# Side-chain replacements in a minibinder against RsfS

The target is ribosomal silencing factor RsfS from Spirochaetota.

Target sequence: MILTGGIVKTEIHEQARGCAKALSDGKGLEISIIDLTELGSWTDFFVVAGATSITHMRGLLRNLEEHAHLQGIAALRRPQLQEDDEWCLVDYGDFVVHIMSQGARQFYDLESLWHEGQIERLAE

Starting binder sequence: MRRFRRMSFEELAARVKRAIKKIKDEPAKKYYERALKFFEKTYKKYEREGFEEDILDAIRMLLFMVLEEAEEEASQ

In silico complex, binder last:
């Protein structure tokens, strides 16, 4: 839900994994889930995926939004993606999804910032 | 389009605080207050640990995205 008071960590983790799977189905690159729960974070997980173009980013966003709709998971804000965007953030409250161009992914390197948390890669 | 690069972390945080004060929905206000606290602690931690400026730019970019969300909420 919006805040974590009534949802256990395992349920939130599975919601994040489901969104990661939706990004994988859209051919998202190097998909990672960063567990922030032991870091005192305001949100429990980051899901990070790379995209090859703005067109690919839009496709990933559509796949993500369709999955979230089917699962009853609501974003806090409707994401807006402009033609020159390199980083699309979708905030679900309990977790946040990052769809990034490969250049932005490499430059900002989100996994290195929170490597003290557990990092799960979707290499299934 | 990379206007956040010209804003210091302190400038971004100050703008987020001002947006939060205008938010009427209490659950949303608390959400952004927790986010701001997390980014302030995280930025100070990595700055002390000597992370390079380009890595610290990721934290500033995230705070800029939080700012956009908070300002949109404040305008509701």
């Amino acid at each position: 839900m919006i805040l974590t008071g009534g949802i256990v960590k395992t349920e939130i983790h599975e919601q994040a994994r489901g969104c990661a799977k939706a990004l994988s189905d859209g051919k998202g690159l190097e998909i990672s889930i960063i567990d922030l729960t032991e870091l005192g974070s305001w949100t429990d997980f980051f899901v990070v995926a790379g995209a090859t173009s703005i067109t690919h980013m839009r496709g990933l966003l559509r796949n993500l939004e369709e999955h979230a709709h089917l699962q009853g998971i609501a974003a806090l804000r409707r994401p807006q993606l402009q033609e020159d965007d390199e980083w699309c953030l979708v905030d679900y409250g309990d977790f946040v999804v990052h769809i990034m161009s490969q250049g932005a992914r490499q430059f900002y390197d989100l996994e290195s910032l929170w490597h003290e948390g557990q990092i799960e890669r979707l290499a299934e | 389009m990379r206007r956040f690069r010209r804003m210091s972390f302190e400038e971004l945080a100050a703008r987020v605080k001002r947006a939060i004060k205008k938010i009427k929905d209490e659950p949303a206000k608390k959400y952004y207050e927790r986010a701001l606290k997390f980014f302030e602690k995280t930025y100070k931690k990595y700055e002390r640990e000597g992370f390079e400026e380009d890595i610290l730019d990721a934290i500033r970019m995230l705070l800029f995205m939080v700012l956009e969300e908070a300002e949109e909420e404040a305008s509701q």

Every structure and every effect on binding described here is computed rather than measured.

## The middle of helix 3

For A58L, the predicted binding outlook is poorer than for the starting design. The binder's Ala58, in helix 3, rests against the target's Tyr108. With leucine there, the binder cannot be placed reliably on the target, so a lack of room is only a plausible explanation. The starting design remains the incumbent, the best design so far and the basis for the next variant.

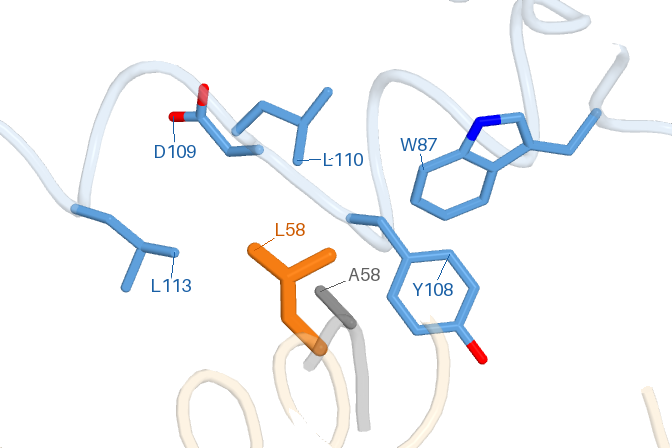
A58L near target Trp87, Tyr108 and Leu113, with the old side chain gray, the new one orange and target residues blue. Only one of the repeated predictions is pictured each time, with dashes for its possible hydrogen bonds; only those that persist from model to model count as bonds in the text.

Swapping in M65I is expected to weaken binding. Met65 lies against the target's strand residues Trp87 and Leu89, and the variant has no dependable pose. Isoleucine is also hydrophobic, but it is shorter and branches close to the backbone, so it may lack the reach this position needs. Methionine stays.

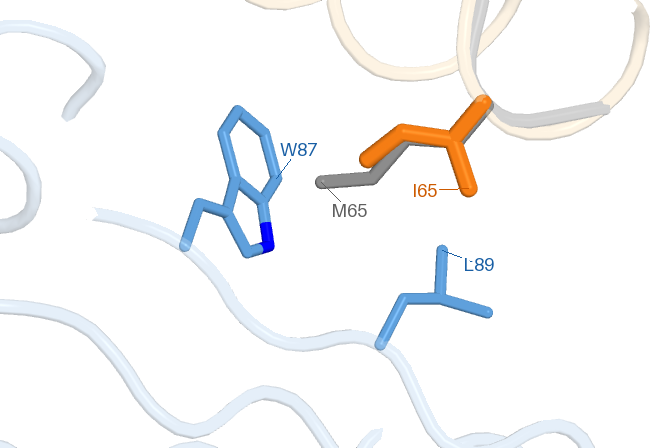
M65I, laid onto the earlier design's pose, beside target Trp87 and Leu89.

The variant with M61I is predicted to outperform the incumbent. Met61 contacts the target's Trp87, whereas Ile61 meets both Trp87 and Tyr108. A compact, branched side chain seems to suit the space between these rings, even though the binder's Ile59 loses its contact with target Leu113. M61I is carried forward.

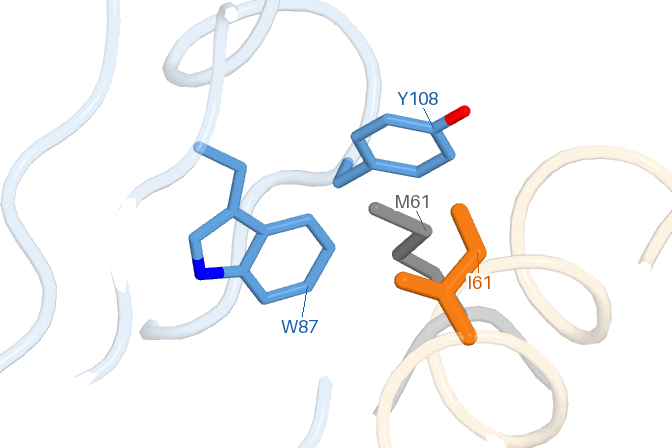
M61I beside target Trp87 and Tyr108.

## Helix 2, helix 3 and the amino terminus

Computationally, the binder carrying F38I, F51Q, E69Q and E73V binds far less favorably than the incumbent, and no reliable pose emerges. In the incumbent, Phe38 covers the target's Gly40, Ser41, Trp42 and Trp114, and Glu69 lies against target Arg77 and Asp91. Phe51 and Glu73 have no lasting contacts. Losing the broad ring at position 38 is a reasonable suspect, but the four effects cannot be separated, and none of the replacements is kept.

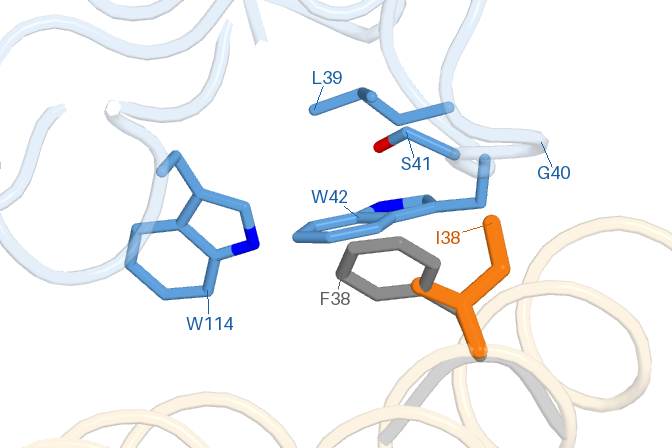
F38I, laid onto the earlier design's pose, near target Gly40, Ser41, Trp42 and Trp114.

The takeaway for D54S is that predicted binding improves greatly. Asp54, in helix 3, leans on the target's Phe107. Serine keeps that contact and adds a hydrogen bond to the same residue's backbone. A small, neutral hydroxyl group probably fits beside the ring more comfortably than a carboxylate does. The binder's Thr42 loses contact with target Trp114, and its Lys45 loses a salt bridge to target Glu116, yet this variant becomes the incumbent.

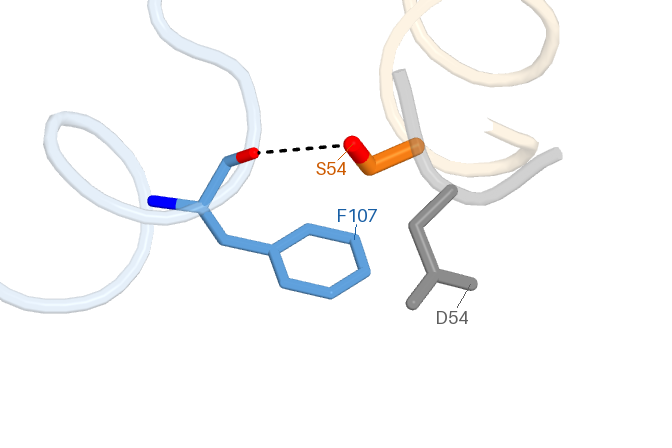
D54S beside target Phe107.

For A58G, the modelled binding outlook is negative. Ala58 now sits against the target's Trp87 and Tyr108, which glycine only grazes, and the return of the binder's Lys45 salt bridge does not compensate. Since leucine also fares worse, alanine's methyl group appears to be about the size this space accepts; glycine may loosen the helix as well. Alanine is retained.

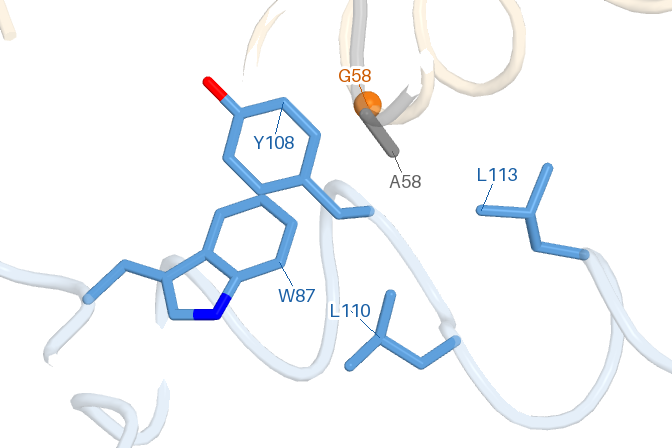
A58G among target Trp87, Tyr108, Leu110 and Leu113.

Swapping in R2Y is expected to leave binding about as strong as before. Arg2, in the binder's amino-terminal loop, forms a salt bridge with the target's Asp84, while tyrosine finds no steady partner. Elsewhere, target Trp114 gains a contact with the binder's Thr42 and loses one with its Leu62. The salt bridge seems to contribute little, and the incumbent stands.

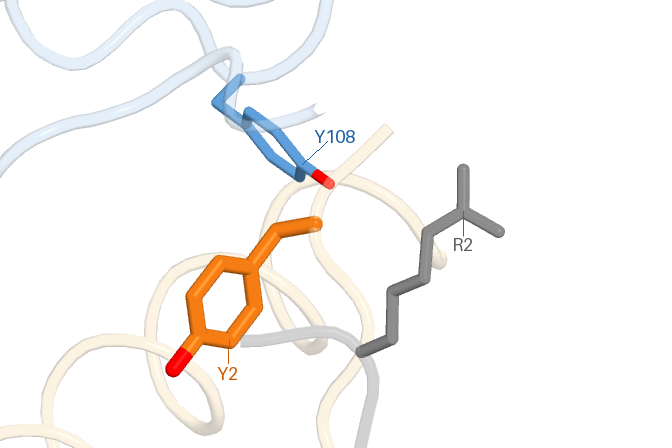
R2Y, with the old binder laid onto the new pose and target Tyr108 drawn.

## Facing the target's strands and tryptophans

Assessed together, Y46V and L62I are predicted to outperform the incumbent. The binder's Tyr46 lies against target Leu113 and hydrogen-bonds to its backbone, whereas valine scarcely reaches it. Leu62 contacts target Trp87 and Trp114; Ile62 instead meets the target's strand residues Phe46, Trp87, Leu89 and His98. A better fit against the strands may outweigh the loss at binder position 46, although neither replacement is tested alone. Both are carried forward.

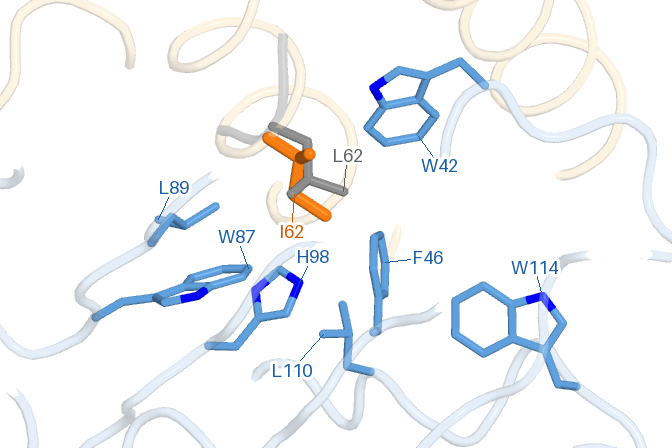
L62I among target Phe46, Trp87, Leu89, His98 and Trp114.

In the computed comparison, the binder carrying R2Y, A58V, I62V and M65Y binds far less well than the incumbent. Position 2 only brushes the target with either residue. Val58 adds target Leu113 and Trp114 to alanine's partners, while Val62 leaves the strands for target Trp42. Tyr65 keeps target Leu89, loses Asp91 and Val96, and hydrogen-bonds to the backbone of Trp87. The binder's Ser54 also loses its hydrogen bond. Together these changes suggest that helix 3 seats differently, and the variant is dropped.

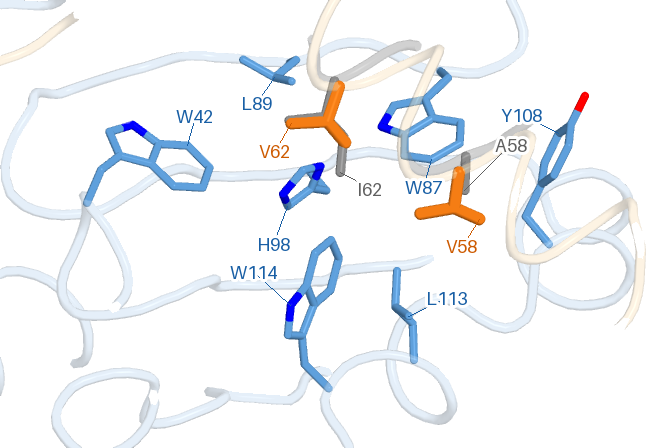
I62V and A58V near target Trp42, Trp87, Tyr108, Leu113 and Trp114.

With T42E, predicted binding holds steady. Thr42, in helix 2, has no persistent contact in the incumbent, and the longer glutamate reaches the target's Trp114 to form a hydrogen bond. The cost of drawing a charged group away from water may cancel that gain. The incumbent keeps threonine.

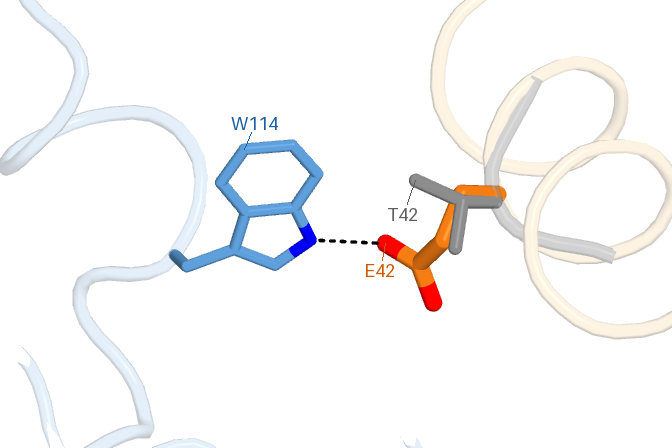
T42E beside target Trp114.

For Y31W, A35R, F39L and E69S together, the predicted outlook is strongly negative. The binder's Tyr31, Ala35 and Phe39 all touch the target's Trp42. Tyr31 also hydrogen-bonds to that tryptophan, to target Asp91 and to the backbone of target Gly93, while Glu69 adjoins target Arg77 and Asp91. The variant cannot be positioned with confidence and is set aside. Disrupted packing around the tryptophan is a likely cause, though no single replacement can be blamed.

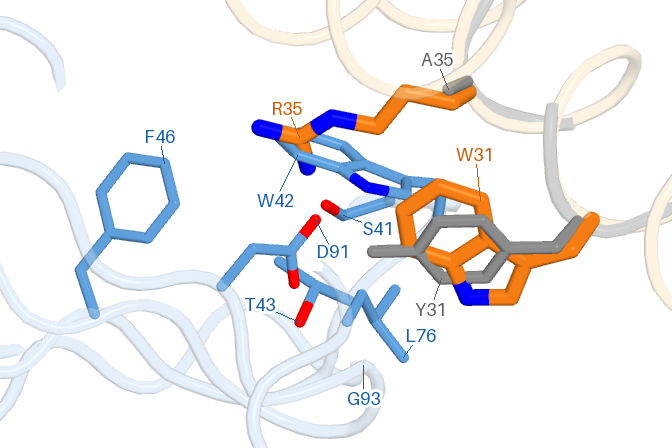
Y31W and A35R, laid onto the earlier design's pose, near target Trp42, Leu76, Asp91 and Gly93.

Introducing F38Y and I62P is expected to make a much weaker binder. Phe38 lies along the target's loop from Gly40 to Trp42, and Ile62 sits on the target's strands. No trustworthy pose shows what becomes of these contacts. Proline lacks the backbone hydrogen that a helix needs and may distort helix 3, but the added hydroxyl at position 38 could also matter. Neither replacement is kept.

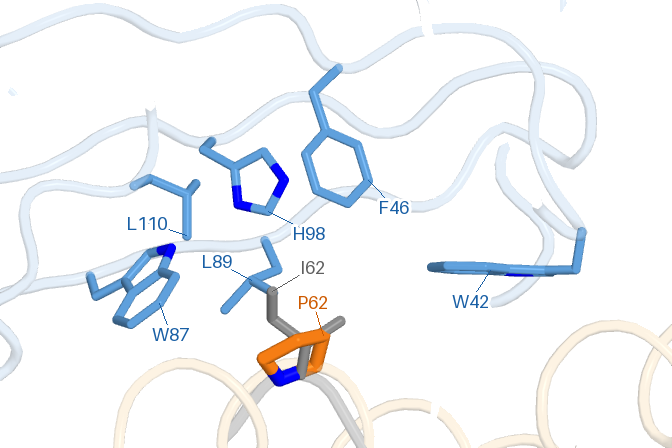
I62P, laid onto the earlier design's pose, near target Phe46, Trp87, Leu89 and His98.

## The charged edges

The R2K variant is predicted to perform like the incumbent. Arg2 at this stage only skims the target's Asp85 and Trp87, and lysine makes no steady contact. As with tyrosine earlier, the result suggests that this loop position matters little. Arginine remains.

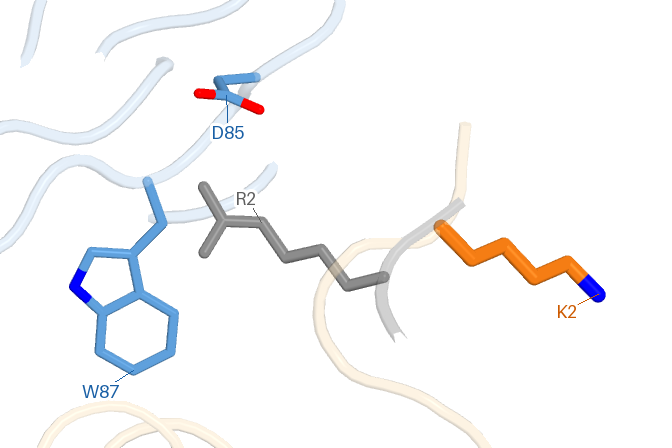
R2K with target Asp85 and Trp87.

Computationally, the binder carrying E68L binds comparably to the incumbent. Glu68, in helix 3, rests against the target's Arg77 and forms a salt bridge with it. Leucine preserves the contact without the charge, which suggests that this ion pair is dispensable, as pairs exposed to water often are. The replacement is not adopted.

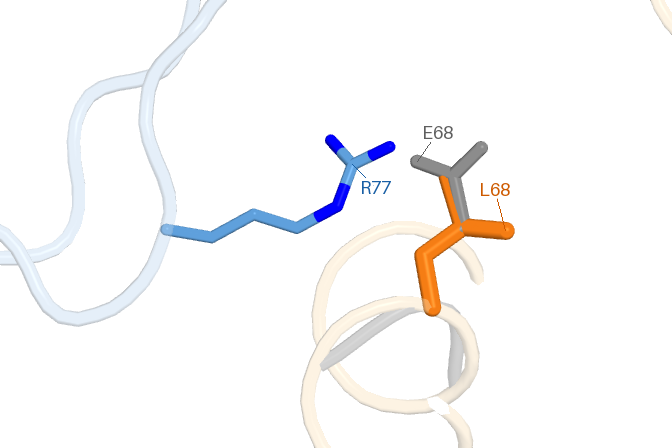
E68L beside target Arg77.

## The hydrophobic faces of helices 2 and 3

The takeaway for A35P with A58Q is that predicted binding deteriorates sharply. Pro35 touches the target's Trp42 as alanine does, but the binder's Tyr31 loses both its packing and its hydrogen bond with that ring. Gln58 contacts target Trp87 and Leu110 and hydrogen-bonds to Trp114 and the backbone of Tyr108, where alanine offers only nonpolar contact. Proline may strain helix 2, and glutamine may be too large and polar for its site. Both are discarded.

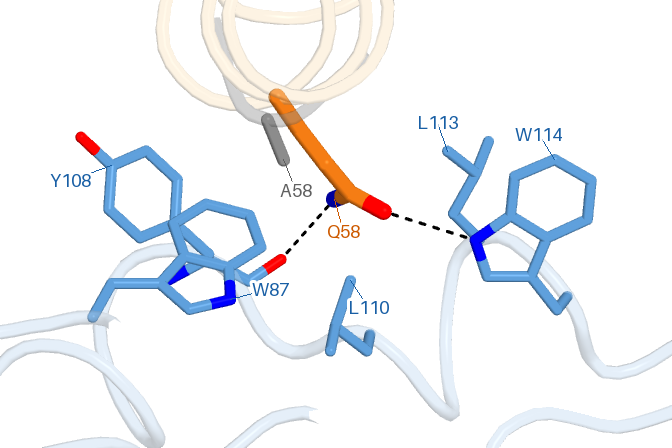
A58Q among target Trp87, Tyr108, Leu110 and Trp114.

For T42E, V46F, I55A and M65F together, the modelled binding outlook is positive. Glu42 again adds a hydrogen bond to target Trp114. The binder's new Phe46 settles against target Leu113 and Trp114, where valine only grazes Leu113, while shortening Ile55 to alanine nearly removes its contact with that leucine. Phe65 keeps target Leu89 and exchanges Asp91 and Val96 for Trp87.

Elsewhere, the binder's Phe38 and Lys41 gain contacts with target Leu39, while its Ser54 loses the backbone hydrogen bond and its Ala58 and Ile62 lose some packing. Because T42E alone is neutral, the new aromatic rings are plausible sources of the gain, but their roles are not isolated. All four replacements enter the incumbent.

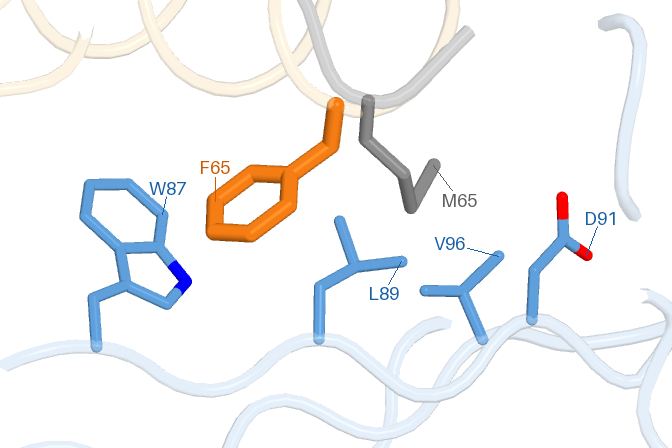
M65F near target Trp87, Leu89, Asp91 and Val96.

Swapping in F4L, Y31W, F38M and F39L is predicted to weaken binding greatly. Position 4 has no steady contact before or after, and Leu39 still touches target Trp42. Trp31 keeps tyrosine's packing but loses its hydrogen bonds to target Asp91 and the Gly93 backbone. Met38 retains target Ser41 and Trp42 while giving up Leu39, Gly40 and Trp114. The tyrosine hydroxyl and the breadth of Phe38 may both matter, though their shares are unknown. The incumbent is unchanged.

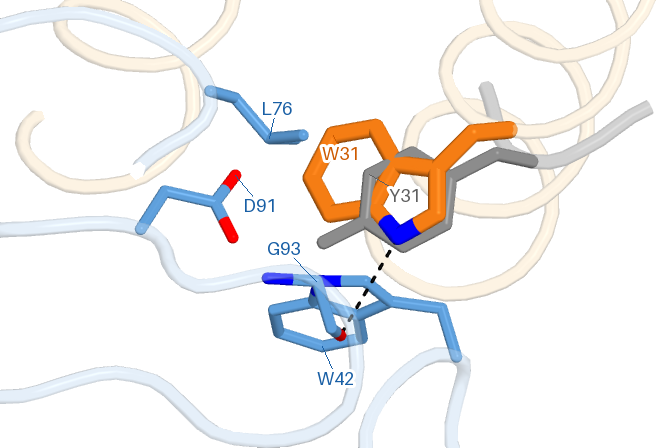
Y31W near target Trp42, Leu76, Asp91 and Gly93.

## The whole interface

The best design overall carries T42E, Y46F (by way of valine), D54S, I55A, M61I, L62I and M65F. It is predicted to bind far better than the starting design, and its interface is modelled with confidence.

Final binder sequence: MRRFRRMSFEELAARVKRAIKKIKDEPAKKYYERALKFFEKEYKKFEREGFEESALDAIRIILFFVLEEAEEEASQ

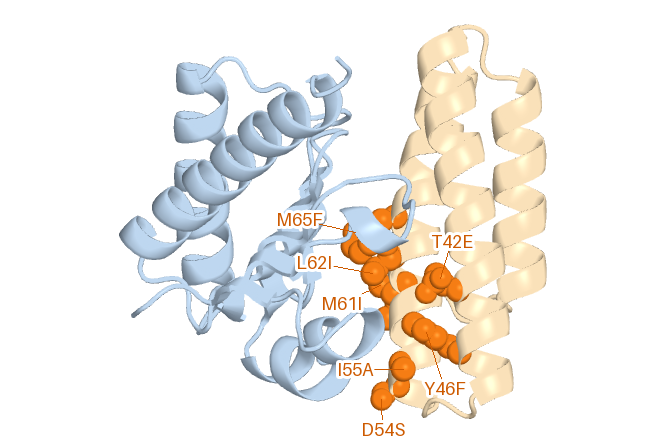
The final complex, with the target pale blue, the binder pale orange and side chains that differ from the start as orange spheres.

The predictions favor a binder whose helices cover the target's Trp42, Trp87, Tyr108 and Trp114 with closely fitted, mostly hydrophobic side chains. On helix 2, they favor Tyr31 with its hydrogen bonds, a small Ala35, and the rings of Phe38 and Phe39 around target Trp42, with another phenylalanine at position 46 against target Leu113 and Trp114. These preferences all rest on combined replacements.

On helix 3, single replacements give firmer support to a small, neutral serine at 54, alanine at 58 and isoleucine at 61. Combined replacements point to isoleucine at 62 and phenylalanine at 65 against the target's strands. The charged residues at binder positions 2 and 68 appear more forgiving.

The predictions disfavor enlarging or removing the methyl group at 58 and placing isoleucine at 65, as well as combinations that put proline in a helix or rework the aromatic cluster around target Trp42. An added hydrogen bond or salt bridge does not reliably improve predicted binding; the size and shape of each side chain appear to be the better guide.